A binder for this site on an arthropod protein, ankyrin repeat and IBR domain-containing protein 1-like, has to deal with mixed chemistry: hydrophobic loop residues lie among acidic side chains, histidines and a lysine. Covering the greasy parts means coming close to polar groups that are costly to strip of water.

The target sequence: MGSTSSKFKKNLQHGDEYAAMKIYQNTPELRKYFNPNSSYGESHHHNTSLHYAAKHGMKHLLRAFLNDLGGNPNKKNIFNETVLHCACHIIHNTNYSAQDRRAACVQLLIHWRGSKLSDGNREKIDLSAQDQVK

The starting nanobody: QVQLVESGGGLVQAGGSLRLSCVVSGSVINIDTMGWYRQAPGKQRELVAAIRVSGRTGYVDSVKGRFTISKDNAKKTVYLQMNSLKPEDTADYFCNLDGIDPYLESVWGQGTQVTVSS

Computed backbone of the complex, before any changes:
């Protein structure tokens, strides 16, 4: 399903939530095998599907990536931005629906638990002060 | 009505340095990212470096440690400092501006030629 996967990724990149969700819902191979951790490449700043879902407030897809597809929200793009940074970046479109969707994405990320660490706890969202770097 | 004007290109010996400038003019709103791209003859245009409005920077591997992107908001200018230049850096260099809305087309400059002789 290469062509379908490419269309799905393009809709994530462009923020077309309805089109992306329609493809995802209608494509069992995506729901089972899609890799949300893959970089979109240098031309797209090494963003992943998680970065785009968070940037655009796609809470249902972000939840699926985190819970069902092994998405790692601590992956960084070329700007050293995590997925949480993208979810918190509110520049325009401040209507209540957009705010609610981004807030839902933030909630998903701050409650995310990943791989078990050596101290017995699970990996958590990276809250380090990347914004303090220069 | 945003315009980007590059300058600073030229002919330089391998190991040398150049500094490219990109001046932004016109009505500039909701900038997300500015960047430098390059295109060698017969090749696709490729990213070199990018800078967020926040000041975060990113580089492709082939230029890390040699090139530095920076900006001066007061002068509405983005710079690319290119050190330790190699013949493979020879290309037309283009400044690019991406707005927050991904459906709006990127703004591009006309380019400035960098030629690195061996």
């Amino acid at each position: 399903m290469g062509s379908t996967s490419s269309k799905f990724k393009k809709n994530l990149q462009h923020g077309d939530e309805y089109a992306a969700m329609k493809i995802y819902q209608n494509t069992p191979e995506l729901r089972k095998y899609f890799n949300p951790n893959s970089s979109y490449g240098e031309s797209h700043h090494h963003n992943t599907s998680l970065h785009y879902a968070a940037k655009h407030g796609m809470k249902h897809l972000l939840r699926a990536f985190l819970n069902d597809l092994g998405g790692n929200p601590n992956k960084k793009n070329i700007f050293n931005e995590t997925v949480l940074h993208c979810a918190c970046h509110i520049i325009h479109n401040t209507n209540y629906s957009a705010q609610d969707r981004r807030a839902a994405c933030v909630q998903l990320l701050i409650h995310w638990r990943g791989s078990k660490l050596s101290d017995g706890n699970r990996e958590k969202i990276d809250l380090s002060a990347q914004d303090q770097v220069k | 009505q945003v315009q980007l004007v590059e300058s600073g290109g030229g002919l330089v010996q391998a190991g040398g340095s150049l500094r490219l400038s990109c001046v932004v003019s016109g009505s500039v709103i909701n900038i997300d990212t500015m960047g430098w791209y390059r295109q060698a003859p017969g090749k696709q245009r490729e990213l070199v470096a990018a800078i967020r409005v926040s000041g975060r920077t990113g580089y492709v591997d082939s230029v890390k440690g040699r090139f530095t992107i920076s900006k001066d908001n007061a002068k509405k200018t983005v710079y690319l400092q290119m050190n330790s230049l190699k013949p493979e850096d020879t290309a037309d260099y283009f400044c690019n501006l991406d707005g927050i809305d991904p459906y709006l087309e990127s703004v591009w400059g006309q380019g400035t030629q960098v030629t690195v002789s061996s």

All structures and binding effects here are computed, not measured, and may be mistaken. Numbering runs sequentially along each chain rather than by an antibody scheme.

In the starting model, the binder's CDR2 meets the target loop bearing F79, N80 and E81. CDR1 touches target H45, CDR3 reaches target H14, I91 and H92, and the framework rests against target E42. Each trial mutates the template, meaning the best design so far.

Trial 1 is R56I/T57V, in CDR2. Binder R56 hydrogen-bonds to the backbone of target F79 and N80 and lies against E81, while T57 only grazes target I78 and F79. Taken together, the mutations appear to disfavor binding in the model, and the template stands. I56 rests on target F79, and V57 stays marginal. The lost hydrogen bonds are the likely cost, since an isoleucine side chain cannot donate any.

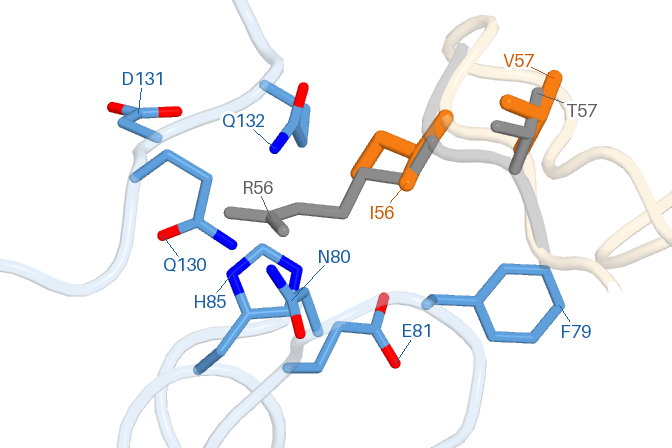
R56I/T57V near target F79, N80 and E81, with old side chains in gray, new ones in orange and target residues in blue. These views use one predicted model apiece and draw its polar contacts as dashes; the text counts only contacts that most of the models share.

Trial 2, T57L/G58M, enlarges two CDR2 residues that skim target I78 and F79. The predicted effect on binding is strongly unfavorable, so both are dropped. The variant cannot be placed reliably on the target. One possibility is that there is no room for a side chain where the glycine sits.

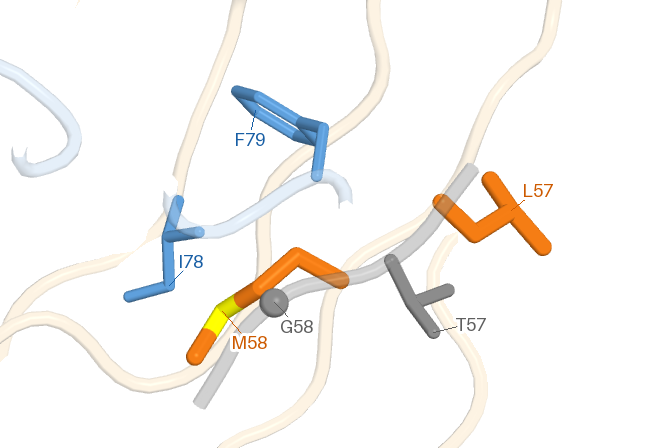
T57L/G58M beside target I78 and F79.

Trial 3 is R52L/Y103F. In CDR2, R52 lies on target F79 and forms a salt bridge with E81; in CDR3, Y103 leans on target H14. This variant is predicted to bind far worse and is set aside. No dependable pose emerges. Losing the salt bridge seems more serious than losing a hydroxyl, though the trial does not separate the two.

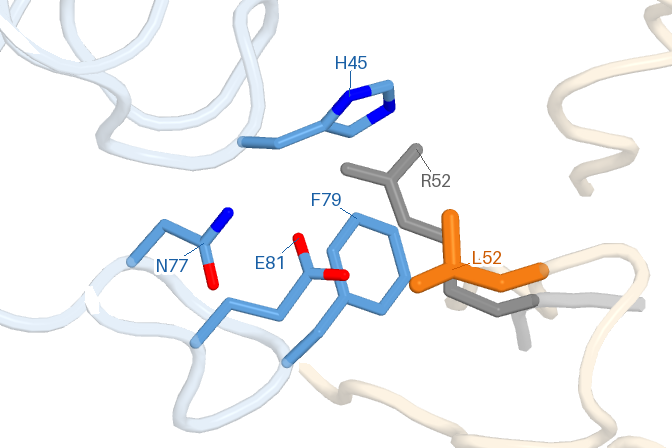
R52L among target H45, N77, F79 and E81.

Trial 4, G58D/Y103Q, replaces the glycine bordering target I78 and F79 and the tyrosine on target H14. Compared with the template, it is predicted to reduce affinity sharply and is not kept. Its geometry is uncertain, but a carboxylate beside two hydrophobic side chains could be expensive to bury.

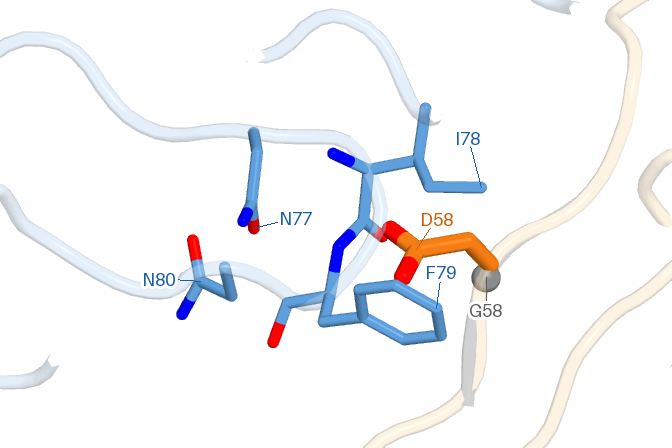
G58D laid onto the earlier design's pose, near target I78 and F79.

Trial 5 is T33I/Y103K. In CDR1, T33 touches target H45, while Y103 has its contact with target H14. Taken as a pair, the mutations appear to favor binding in the model, and the variant becomes the template. I33 spans target H45 and F79, and K103 forms a salt bridge with target D16. Elsewhere, binder R56 gains a salt bridge to target E81, and binder P102 meets target H56. Better hydrophobic cover and new charge pairs may both contribute.

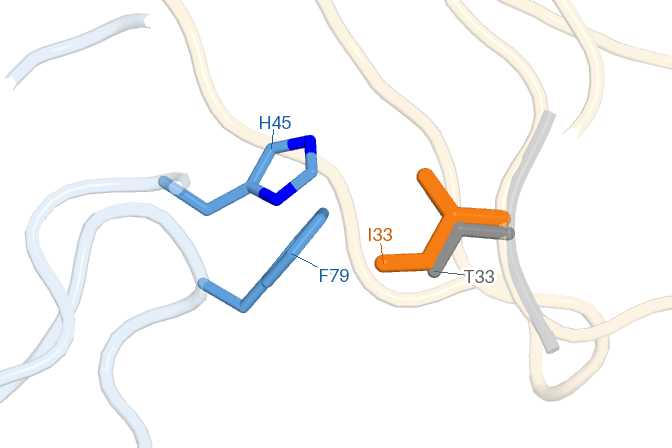
T33I with target H45 and F79.

Trial 6, D32E, lengthens a CDR1 acid that only just reaches target K55. The predicted effect is favorable, and E32 joins the template. It makes a salt bridge with K55, probably because the extra methylene brings the carboxylate into range. Binder L47 adds a backbone hydrogen bond to target E42 and contact with I78, and binder R52 settles against target E81. Meanwhile, binder V60 and P102 let go of target E42 and H56, respectively.

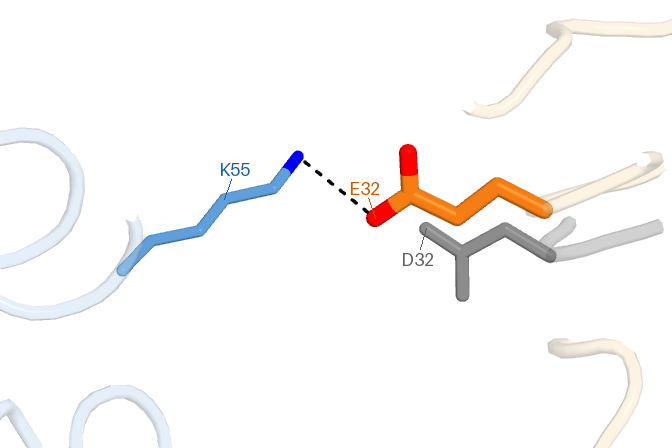
D32E beside target K55.

Trial 7 is R56Y/G58W. By now binder R56 holds the target's F79–E81 stretch through hydrogen bonds, packing and a salt bridge, while G58 skirts target I78 and F79. The variant is predicted to bind far worse, leaving the template unchanged. There is no trustworthy pose to inspect, but tyrosine cannot replace arginine's charge, and tryptophan may crowd the loop.

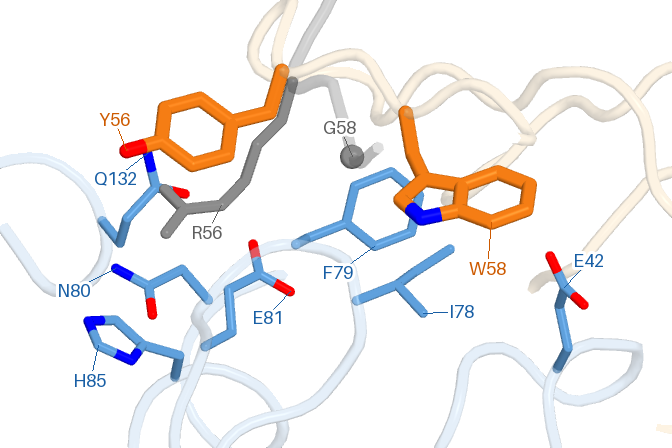
R56Y/G58W along target I78, F79, N80 and E81.

Trial 8 is A50I/K103V. In CDR2, A50 sits against target F79, while K103 touches target H14 and pairs with D16. Relative to the template, the mutations are predicted to reduce affinity greatly and are discarded. The binding mode is unresolved. Valine cannot keep the salt bridge, and isoleucine may overfill the space beside F79.

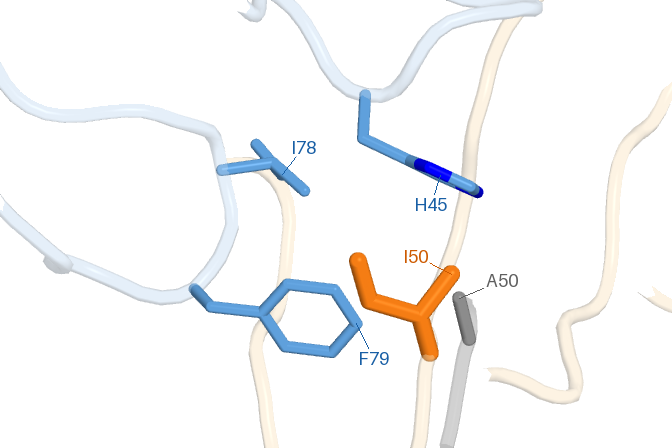
A50I near target H45, I78 and F79.

Trial 9, I29R/G99W, changes a CDR1 residue and a CDR3 residue, neither in consistent contact with the target. Together they appear to favor binding in the model, and both are carried forward. Neither new side chain finds a steady partner, so the contacts do not explain the gain.

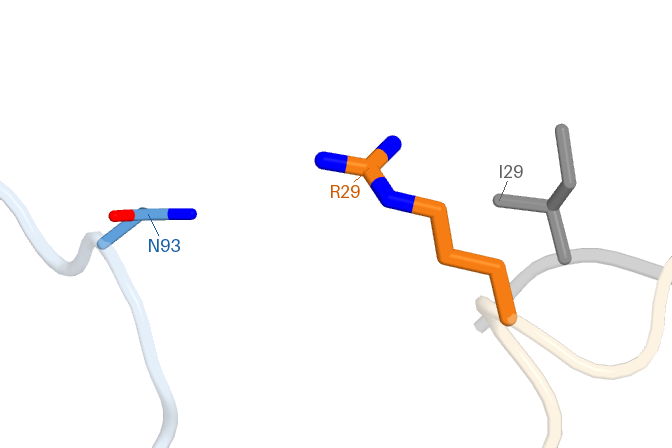
I29R with target N93.

Trial 10 is I33Y/A50G. Both binder residues touch target F79, and I33 also touches H45. The predicted effect is strongly unfavorable, and the template stays. Y33 keeps both contacts and adds a hydrogen bond to target H45, but G50 hardly reaches F79. Although some packing is gained elsewhere, binder R56 loses its packing on target F79 and its salt bridge to E81, and binder L47 loses its hydrogen bond to target E42. A loosened grip around F79 plausibly outweighs the additions.

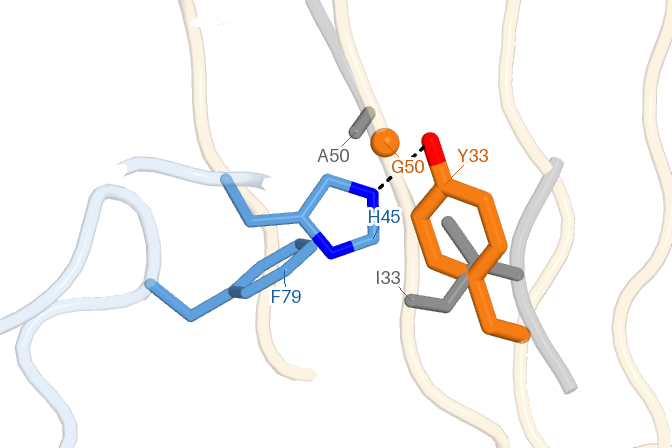
I33Y/A50G beside target H45 and F79.

Trial 11, G58P, changes only the glycine at the edge of target I78 and F79. This variant is predicted to bind far worse and is rejected. It has no well-defined placement. Proline adds bulk and restricts the backbone, and either could disturb a close approach to the target loop.

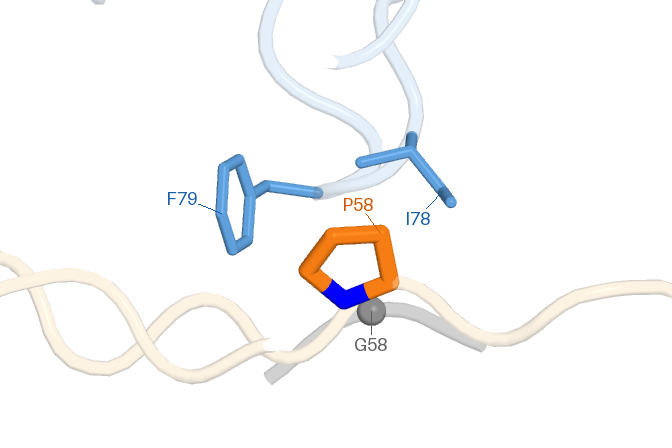
G58P laid onto the earlier design's pose, beside target I78 and F79.

Trial 12, A50L/G58W, enlarges the alanine on target F79 and the glycine near target I78 and F79. Against the template, it is predicted to reduce affinity steeply, so neither mutation stays. The complex cannot be modelled with confidence. Two bulky groups may simply hold the binder off the loop.

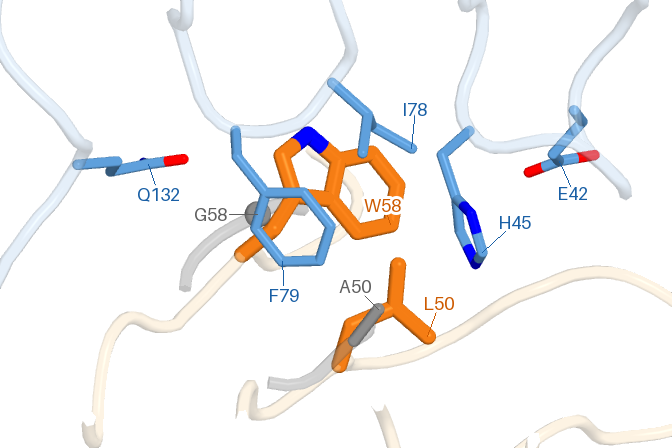
A50L/G58W near target E42, H45, I78 and F79.

Trial 13 is T57P/G58K, at the two CDR2 positions that brush target I78 and F79. In combination they appear to disfavor binding strongly in the model, and the template is retained. No reliable pose results. Proline could distort the backbone, while lysine fits the pattern that every replacement of G58 has accompanied a large predicted loss.

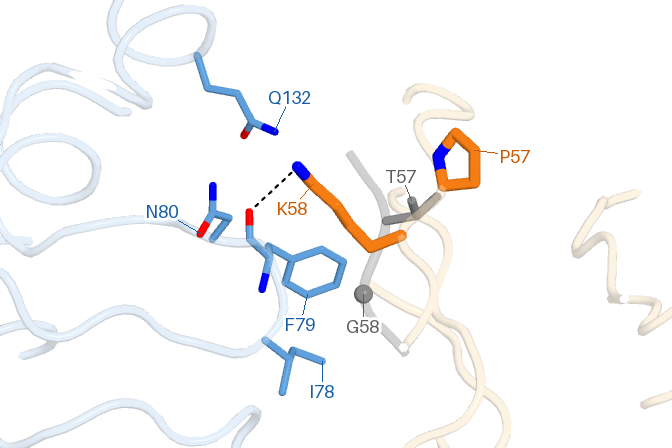
T57P/G58K by target I78, F79 and N80.

Trial 14 is P102T/K103N, in CDR3. Both residues rest on target H14, and K103 also pairs with target D16. The computed effect is strongly unfavorable, and the pair is dropped. T102 only grazes target Q13, H14 and K55, while N103 scarcely meets H14 and makes no salt bridge. Losing the charge, the packing and perhaps proline's rigidity probably loosens this end of the interface.

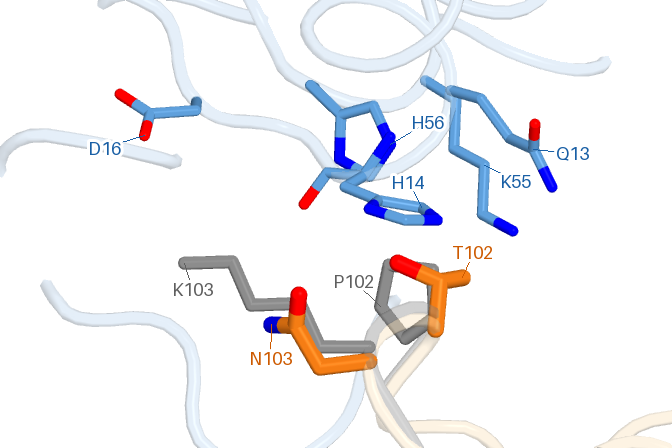
P102T/K103N near target Q13, H14, D16 and K55.

Trial 15 is I33W/R52E. Binder I33 covers target H45 and F79, and R52 lies against target F79 and E81, pairing with the latter. Compared with the template, the variant is predicted to reduce affinity greatly and is not adopted. Its pose is uncertain, but E52 would face a like charge at E81, and tryptophan may be too large for its position.

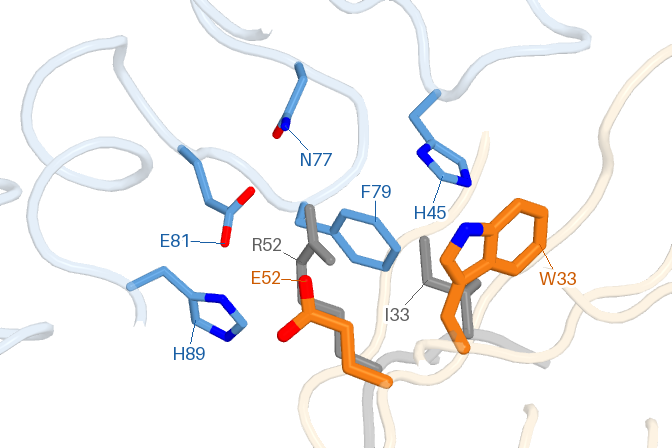
I33W/R52E among target H45, F79 and E81.

The best design is the template from trial 9, carrying I29R/D32E/T33I/G99W/Y103K. Its interface is modelled with confidence, and it is predicted to bind far better than the starting nanobody.

Its sequence: QVQLVESGGGLVQAGGSLRLSCVVSGSVRNIEIMGWYRQAPGKQRELVAAIRVSGRTGYVDSVKGRFTISKDNAKKTVYLQMNSLKPEDTADYFCNLDWIDPKLESVWGQGTQVTVSS

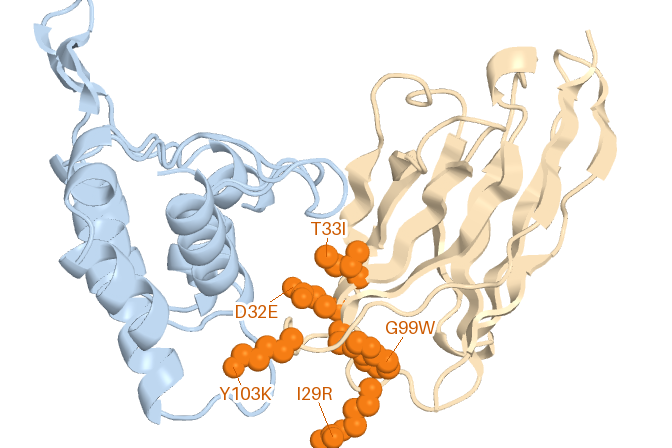
The whole final complex, with the target in pale blue, the binder in pale orange and side chains that differ from the start as orange spheres.

The predictions favor a binder that fits closely around target F79 and answers the surrounding charges. That means a medium-sized hydrophobic residue at binder position 33, alanine at 50 and glycine at 58. Arginines at 52 and 56 both lie on target F79 and pair with E81, with R56 also bonding to the loop backbone. Further out, the models favor glutamate at 32 to reach target K55, and proline at 102 with lysine at 103 to engage target H14 and D16. Framework L47 supports the interface at target E42 and I78, although binder E46 remains close to the like-charged E42. Binder R29 and W99 are favored as a pair, for reasons the contacts leave open.

The predictions argue against replacing G58, resizing A50, putting large aromatics at 33, or removing the positive charges at 52, 56 and 103. Most of those warnings come from paired mutations, so they are firmer for the combinations than for any one residue.